# Reading the interface between a minibinder and succinate–CoA ligase

Our target was succinate–CoA ligase from Actinomycetota, possibly just one domain of it: MDQAERDELTGIYRDARMIAVVGASADPAKAAHQIPLYLQQQGYRIRPVNPRGGELFGEPVATTLSEVAGPVDVVDVFRPAAEAAGIARQAVAIGAKVLWLQLGIADDEARRIAEEAGLTVVMDRCMLAVHRELGLGPLRAAA

Our starting point was this minibinder of 86 residues: REEAMRRMLEEAERLRERMAGRGEEAAASGDFLFRAAKNLPFIARYPDAQEQFVAYARRFAERSLSGEFRERFLRILEELAEAFRQ

Backbone model:
């Protein structure tokens, strides 16, 4: 990871407060559970999104991205690449700043959609692994 | 259609300014609504994005606005939603 990429990714984590997790899972053995839990432990507010509804991480589960209460900085995606373009459109419609497709997920159409609307796009990267690689530590309260 | 989008953007900008001095959470909510509204020309190209914006904006109004401000916003939003359907 070169310095420019490192700086951009660091900025995402420093500026973010609320992360919507599309495809959040109740199964503790899955990345779609473990990674949001890690980010919550680092101080980020997690907004889980899953068509099944319910409750995860102490938060109500939104059935669509537009149902998420409050502003969303990062849309963090654990859904198949074929769904990514539609999710990108939803992220644009709610004013999100970042579209993040987790490890193993990439889609050129989703990237084009999001970037045309001014979002930063990350693909095929694990938010937990990148956070640790950058050495950032927990999010601090505003001064 | 273009006029409805312009009025929505103007109202979003007005509300962003009002909410800026009302605490960090309120200011953030106003900023995000305004960011979404600035993207209305892009959103208008996609029926699913149109539906998502309208749903998001309605929830913003229910959660963050009250009284005359909520009623004005929802009326402008409904005019936009109707314009999208045509």
């Amino acid at each position: 990871m070169d310095q420019a990429e490192r700086d951009e990714l660091t900025g995402i984590y420093r500026d973010a407060r609320m992360i919507a997790v599309v495809g959040a899972s109740a199964d503790p053995a899955k990345a779609a559970h473990q990674i949001p839990l890690y980010l919550q432990q680092q101080g980020y507010r997690i907004r889980p999104v899953n068509p099944r509804g319910g409750e995860l991480f102490g938060e109500p589960v939104a059935t669509t991205l537009s149902e998420v209460a409050g502003p969303v900085d990062v849309v963090d995606v654990f859904r198949p690449a074929a769904e990514a373009a539609g999710i990108a459109r939803q992220a644009v419609a709610i004013g999100a700043k970042v579209l993040w497709l987790q490890l193993g997920i990439a889609d050129d159409e989703a990237r084009r959609i999001a970037e045309e609307a001014g979002l930063t796009v990350v693909m095929d990267r694990c938010m937990l692994a990148v956070h640790r690689e950058l050495g950032l530590g927990p999010l601090r309260a505003a001064a | 259609r273009e006029e409805a989008m312009r009025r929505m953007l103007e109202e979003a900008e007005r509300l962003r300014e009002r909410m800026a001095g009302r605490g960090e959470e309120a200011a953030a909510s106003g900023d995000f609504l305004f960011r979404a509204a600035k993207n209305l020309p892009f959103i208008a190209r996609y029926p699913d994005a149109q539906e998502q914006f309208v749903a998001y904006a309605r929830r913003f109004a229910e959660r963050s606005l009250s009284g005359e401000f909520r009623e004005r916003f929802l009326r402008i939003l409904e005019e936009l939603a109707e314009a999208f359907r045509q």

Let me begin with the site. In the middle, a target helix offered the hydrophobic run of Val92, Ala93 and Ile94. On one side lay the target's Pro71, Asp73, Gly95 and Lys97, and on the other its Arg89 and Ile113, while its Ser66 and Glu67 formed a polar edge. The binder met this surface with its second and third helices and the loop between them.

Every structure here was computed, and every change in binding is a prediction model's judgment of the interface rather than a measurement. Each variant was built on the best design so far, which I will call the incumbent, and compared with it. Mutations always refer to the binder.

## The Gly95 loop, the polar edge and Arg89

We start with Arg35→Met, in the second helix. The arginine hydrogen-bonded to the backbone of target Gly95 and Ala96 and lay against Lys97. The predicted call was reduced binding. Methionine only grazed Gly95, and since its side chain cannot donate hydrogen bonds, their loss was the likely cost.

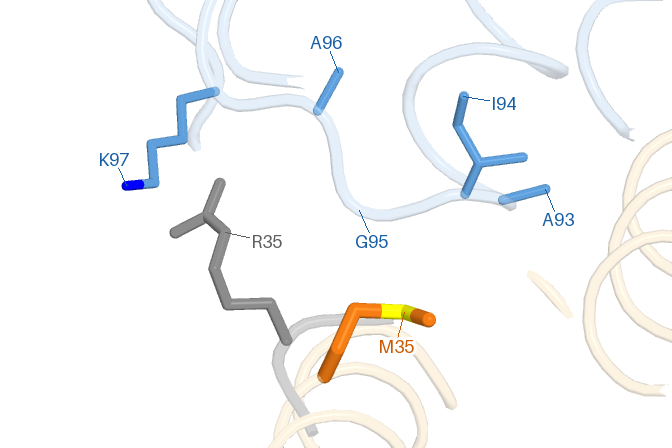
Arg35→Met near target Gly95, Ala96 and Lys97, with the old side chain in gray, the new one in orange and target residues in blue. Each close-up shows one of several predicted models, with close polar atoms joined by dashes; some don't hold up in repeat predictions, and the text doesn't count them.

Ala55→Gly changed a third-helix residue that only brushed target Ser66. Against the target, the glycine form was predicted to perform better than the incumbent, and it was carried forward. Glycine made the same marginal contact, so the contacts did not explain the gain.

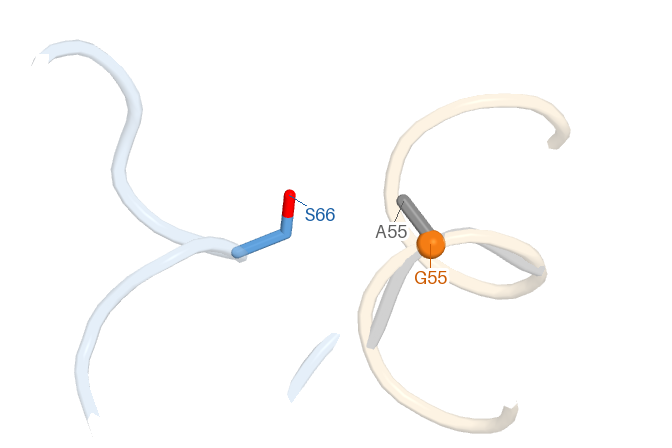
Ala55→Gly beside target Ser66.

One turn away came Gln52→Arg. The glutamine hydrogen-bonded to both the backbone and the side chain of target Ser66 and rested on Gln90. Carrying arginine, the binder formed a far weaker modelled interaction than the incumbent did. The new residue touched target Thr64, Ser66 and Gln90 and hydrogen-bonded to Gln90, but the bonds to Ser66 were gone. Binder Arg45 also ended up near the like charge of target Arg112. The longer side chain probably disturbed a well-matched polar fit.

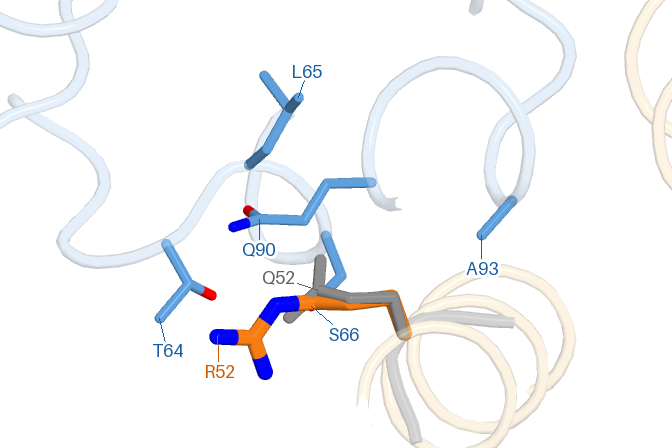
Gln52→Arg among target Thr64, Ser66 and Gln90.

In the binder's loop, Tyr46→Arg replaced a ring that leaned on target Arg89. According to the prediction, this made the binder far worse at holding the target. The variant could not be placed with confidence, so I have no new contacts to describe. Repulsion between the two arginines is a plausible cause.

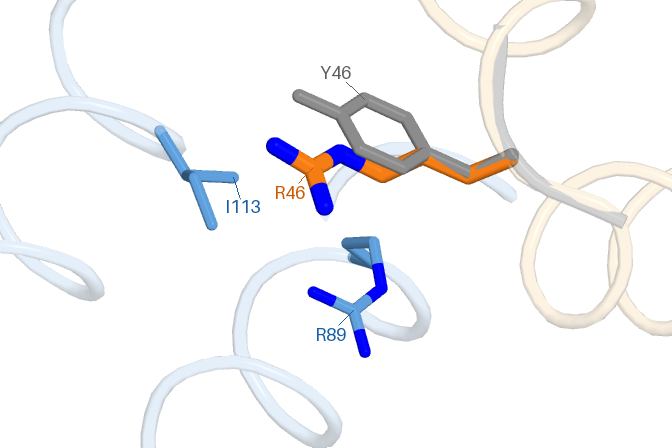
Tyr46→Arg, laid onto the earlier design's pose, with target Arg89 and Ile113.

Arg35→Ser returned to the arginine that, in this incumbent, bonded to the backbone of target Gly95 and lay along Lys97. With serine, the target was expected to be held far more weakly. Serine scarcely reached Gly95, although binder Gln52 picked up some packing on target Ser66. Taken with the methionine result, this suggested that the position needed both length and hydrogen-bond donors.

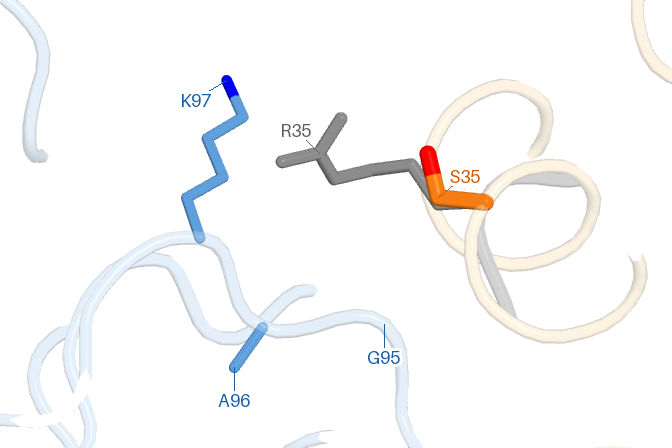
Arg35→Ser facing target Gly95, Ala96 and Lys97.

## Around Pro71, Asp73 and Ile94

Earlier in the second helix, Ala28→Arg replaced a residue in glancing contact with target Pro71. The predicted call was enhanced binding, and this variant became the incumbent. Arginine stretched along target Arg17 and Pro71 and formed a salt bridge with Asp73, while binder Gln52 gained packing on target Ser66. The added surface and charge pairing apparently outweighed having target Lys97 close by.

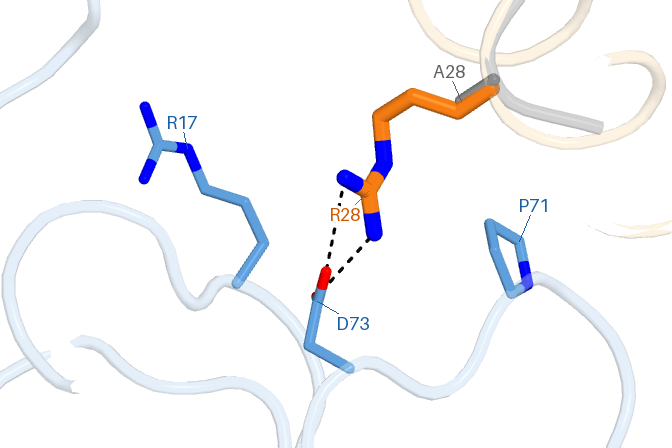
Ala28→Arg with target Arg17, Pro71 and Asp73.

The next variant combined Phe32→Tyr with Arg45→Tyr. The phenylalanine sat against target Pro71, Val72, Asp73, Gly95 and Lys97, and binder Arg45 made a salt bridge with target Glu116. This form performed worse than the incumbent in the prediction. Tyr32 gained a hydrogen bond to Asp73 but left Gly95, Tyr45 found no stable partner, and binder Arg28 came off target Arg17. The lost salt bridge or the intruding hydroxyl could have been responsible, and the pair did not separate them.

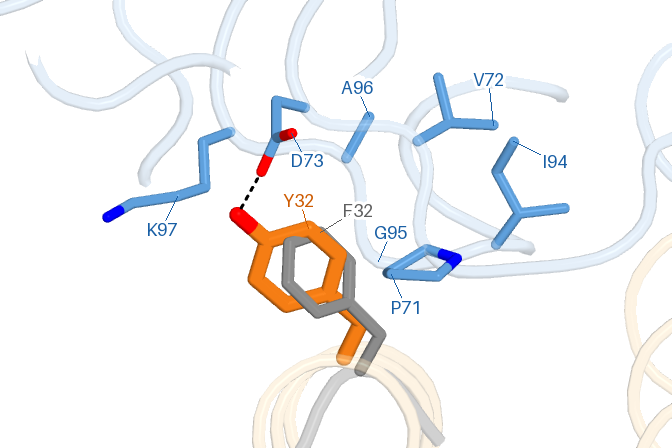
Phe32→Tyr against target Pro71, Val72, Asp73 and Lys97.

Then came Arg28→Asn, at the residue that touched target Arg17 and Pro71 and paired with Asp73. With asparagine, the binder's computed interaction was weaker than the incumbent's. Only the Pro71 contact survived, presumably because a short, neutral amide had neither the reach nor the charge for the rest.

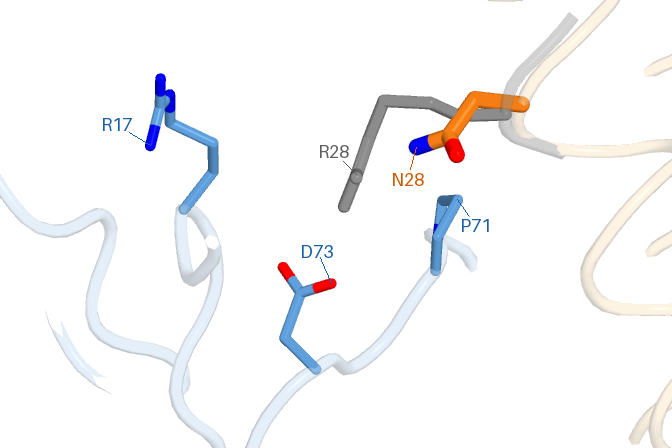
Arg28→Asn near target Arg17, Pro71 and Asp73.

On the third helix, Tyr56→Asn exchanged a ring that covered target Ser66 and Ile94. According to the prediction, it left the binder worse at holding the target. Asparagine still touched both, but a small polar group was probably a poorer partner for isoleucine. Contacts shifted elsewhere too: binder Arg35 lost its backbone bond to target Ala96, and binder Asp48 its packing against target Arg89.

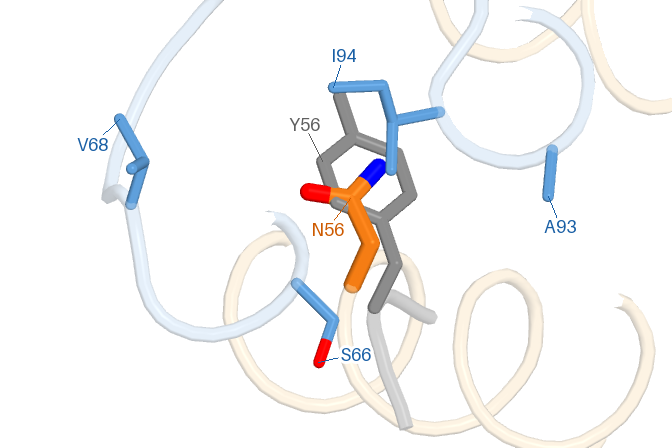
Tyr56→Asn over target Ser66 and Ile94.

Arg28→Trp again replaced the arginine that spanned target Arg17, Pro71 and Asp73. Had it been adopted, the target would have been held more weakly, by the model's estimate. Tryptophan spread across target Arg17, Met18, Arg45 and Pro71, and binder Glu25 gained a salt bridge with the target's Arg45. Yet like alanine and asparagine, tryptophan could not pair its charge with Asp73, having none. I take that to mean that charge mattered more here than bulk.

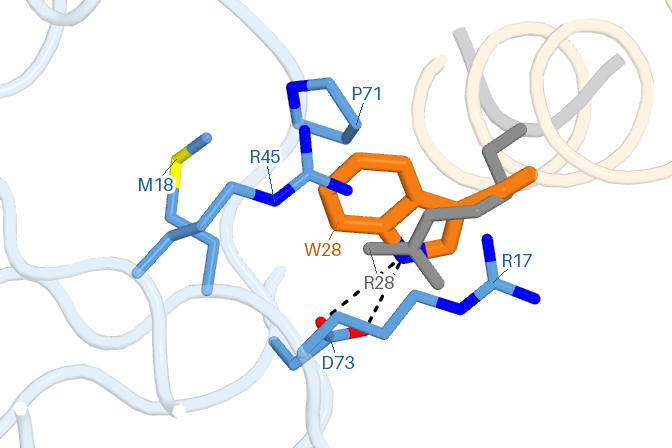
Arg28→Trp with target Arg17, Met18, Arg45, Pro71 and Asp73.

Phe32→Ala and Tyr56→Met were then made together. The first ring lay across target Pro71, Val72, Asp73, Gly95 and Lys97, and the second across Ser66 and Ile94. The prediction called for enhanced binding, and both mutations were carried forward.

Ala32 only skimmed target Pro71, Ile94 and Gly95, while Met56 kept the Ile94 contact. Binder Glu24 gained a salt bridge with target Arg17, and binder Arg28, now near that same positive charge, bonded to the backbone of target Asp15. In exchange, binder Arg35 and Gln52 gave up hydrogen bonds to target Ala96 and Ser66, respectively, and binder Ala36 eased off target Ile94. Smaller side chains may have let the helices settle differently, but neither mutation can take the credit alone.

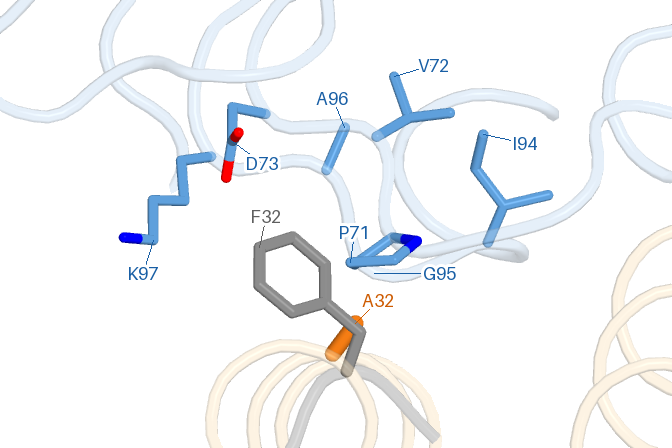
Phe32→Ala opposite target Pro71, Asp73, Ile94, Gly95 and Lys97.

## The flanks at Arg89 and Arg17

Tyr46→Phe came with Glu62→Ala. The tyrosine rested on target Arg89, and the glutamate had no lasting contact with the target. This form was predicted to perform on a par with the incumbent, which stayed in place. Phenylalanine still met Arg89 and Ala62 remained unengaged, so the tyrosine's hydroxyl appeared dispensable.

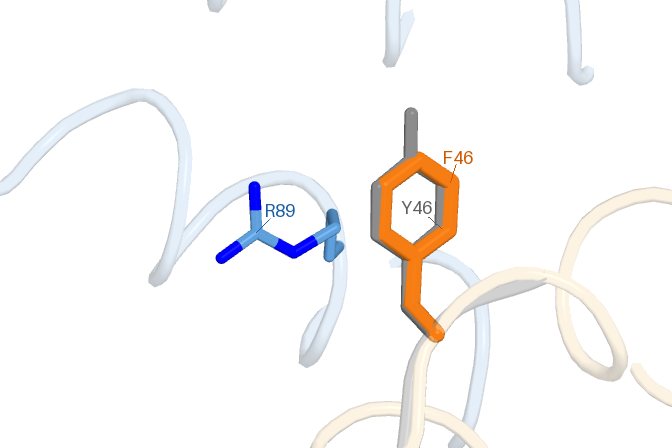
Tyr46→Phe alongside target Arg89.

On the opposite flank, Glu24→Gln was paired with Ala32→Leu. The glutamate formed the salt bridge with target Arg17, and the alanine lightly touched Pro71, Ile94 and Gly95. Carrying both mutations, the binder made a far weaker predicted interaction than the incumbent. Gln24 lost the bridge and merely brushed target Ala142, while Leu32 pressed on Pro71. Neutralizing the glutamate, refilling the space at position 32, or both may have undone the incumbent's arrangement.

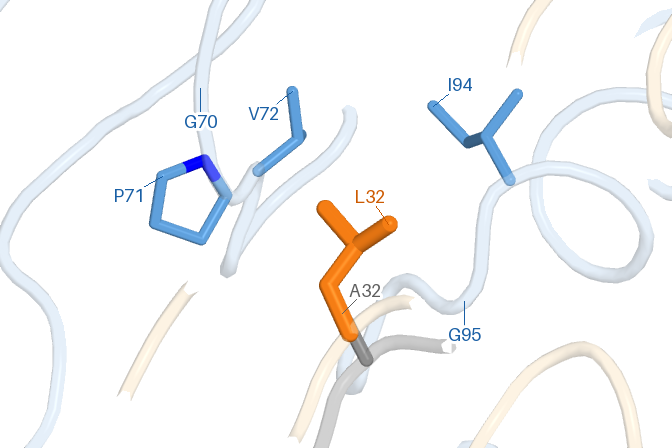
Ala32→Leu near target Pro71, Ile94 and Gly95.

Another pair was Glu25→Tyr with Tyr46→Gln. The glutamate just reached the target's Arg45 and Pro71, and the loop tyrosine lay on its Arg89. According to the prediction, the binder was no better or worse at holding the target, and neither mutation was kept. Tyr25 settled on target Gly70 and Pro71, and Gln46 maintained contact with Arg89. Position 46 may not have needed a ring, although a gain at one site could have hidden a loss at the other.

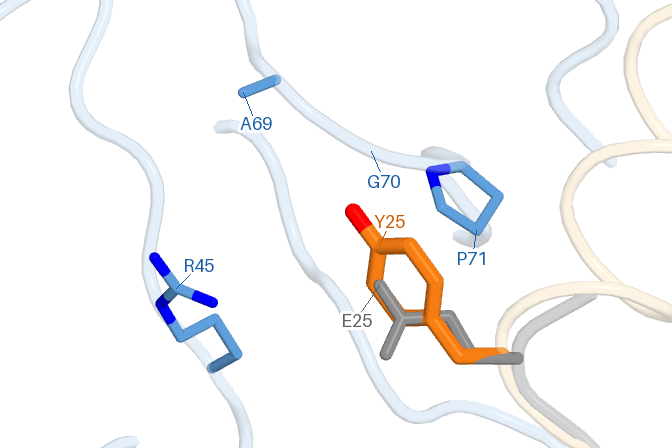
Glu25→Tyr with the target's Arg45, Gly70 and Pro71.

## The hydrophobic middle

Phe53→Trp enlarged a third-helix residue that hardly met target Ala93. With this mutation, the target was expected to be held more weakly. Tryptophan did pack against Ala93, and binder Gln52 and Arg63 gained hydrogen bonds to target Ser66 and the Glu67 backbone. However, binder Asn39 lost its bond to the backbone of target Ala117. Perhaps the larger ring shifted the binder toward one edge at the expense of the other.

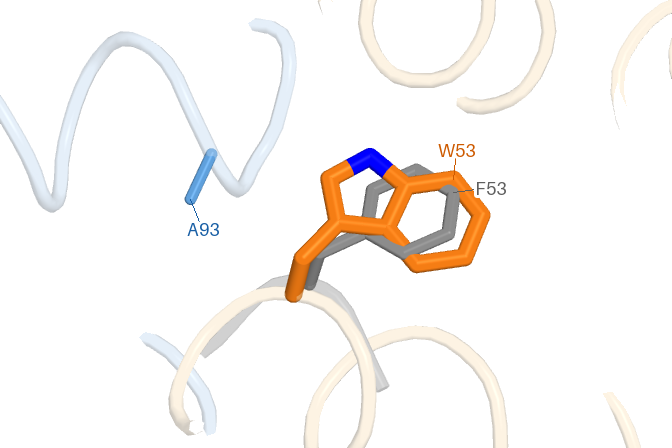
Phe53→Trp next to target Ala93.

We turn to Phe42→Leu, where the ring had rested on target Arg89, Val92 and Ile113. The predicted call was essentially no change in binding, so phenylalanine stayed. Leucine lay against target Glu116 and Ala117 instead, and one patch of packing seemingly substituted for another.

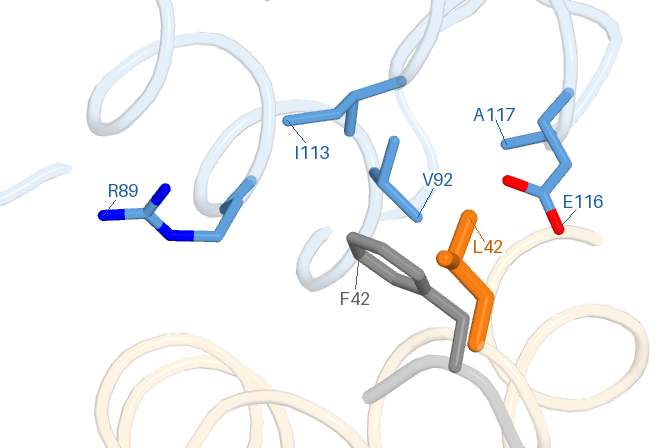
Phe42→Leu among target Arg89, Val92, Ile113, Glu116 and Ala117.

Ala36→Asn altered a second-helix residue in light contact with target Val92, Ala93, Ile94 and Gly95. The asparagine form was predicted to perform far worse than the incumbent. No reliable arrangement of the complex emerged. My inference is that the alanine faced a close, largely nonpolar surface with little room for a bigger, polar group. Light contact need not mean spare space.

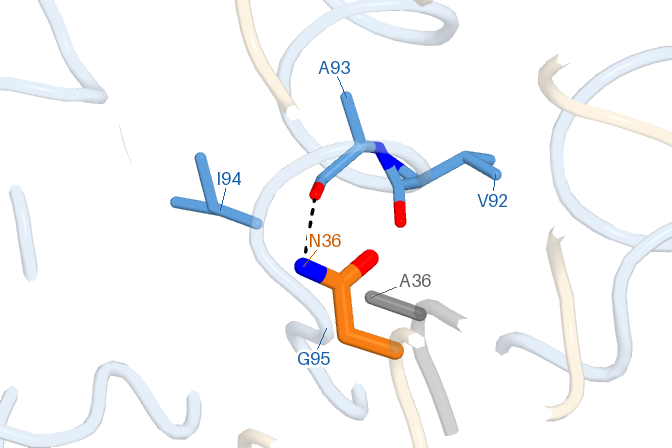
Ala36→Asn with target Val92, Ala93, Ile94 and Gly95.

## The rim from Glu67 to Gly70

Arg59→Asn shortened a third-helix side chain that lay against target Glu67. Carrying it, the binder formed a modelled interaction that roughly matched the incumbent's, and the arginine was retained. Asparagine only grazed target Ser66 and Glu67, suggesting that this peripheral contact contributed little.

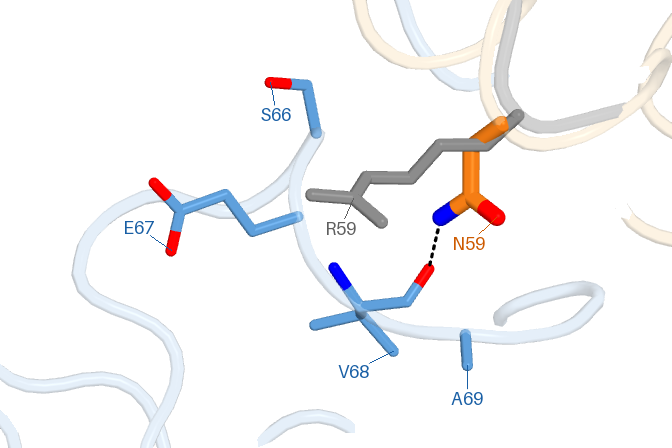
Arg59→Asn beside target Ser66 and Glu67.

A turn further along, Arg63→Gln changed a residue that leaned on target Ala69. The prediction made the binder no better or worse at holding the target, and the incumbent stood. Glutamine kept that contact and added a hydrogen bond to the backbone of target Gly70. At a rim, such a bond may do little more than replace one to water.

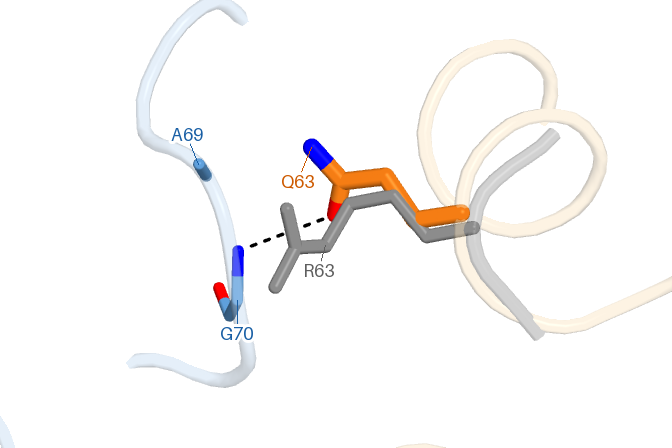
Arg63→Gln near target Ala69 and Gly70.

## The interface as a whole

The best design overall carried Ala28→Arg, Phe32→Ala, Ala55→Gly and Tyr56→Met, and its predicted binding was far better than that of the starting design, with a confidently modelled interface.

Here is its sequence: REEAMRRMLEEAERLRERMAGRGEEAARSGDALFRAAKNLPFIARYPDAQEQFVGMARRFAERSLSGEFRERFLRILEELAEAFRQ

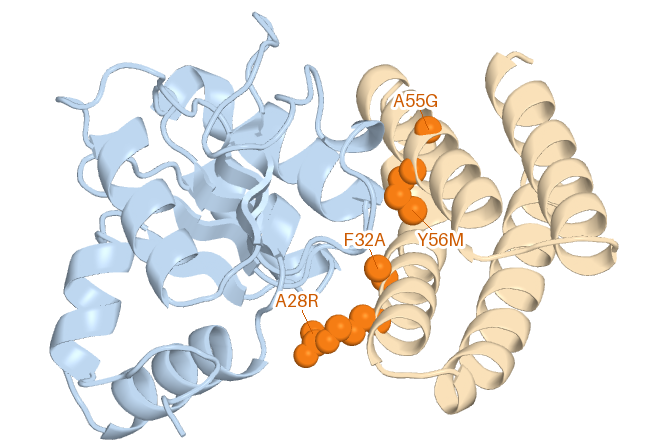
The whole final complex, with the target in pale blue, the binder in pale orange and the side chains that differ from the start as orange spheres.

So what did this target want from a binder? The predictions favored long, charged side chains at one end of the site. Binder Arg28 formed salt bridges with target Asp15 and Asp73, binder Glu24 paired with target Arg17, and binder Arg35 reached the backbone of target Gly95. At the polar edge they favored glutamine at binder position 52, hydrogen-bonded to target Thr64 and the Ser66 backbone.

In the middle, they favored a small alanine at binder position 36, and alanine at 32 in combination with methionine at 56, which covered target Ile94. Glycine at 55 was preferred for reasons that stayed unclear. Binder Asn39, Ile43 and Asp48 also met the target, at Val92 and Ala117, at Ala93 and at Arg89, respectively, but were never varied. There was more latitude at binder position 42, which accepted either hydrophobic residue tried, at 46, which accepted neutral replacements in paired variants, and at 59 and 63 on the rim.

The predictions argued against arginine at binder positions 46 and 52, asparagine at 36 and 56, tryptophan at 53, and giving up either Arg28 or Arg35. They also disfavored two pairings: Gln24 with Leu32, and Tyr32 with Tyr45. Overall, they favored side chains with suitable reach and charge over those that simply touched more of the target.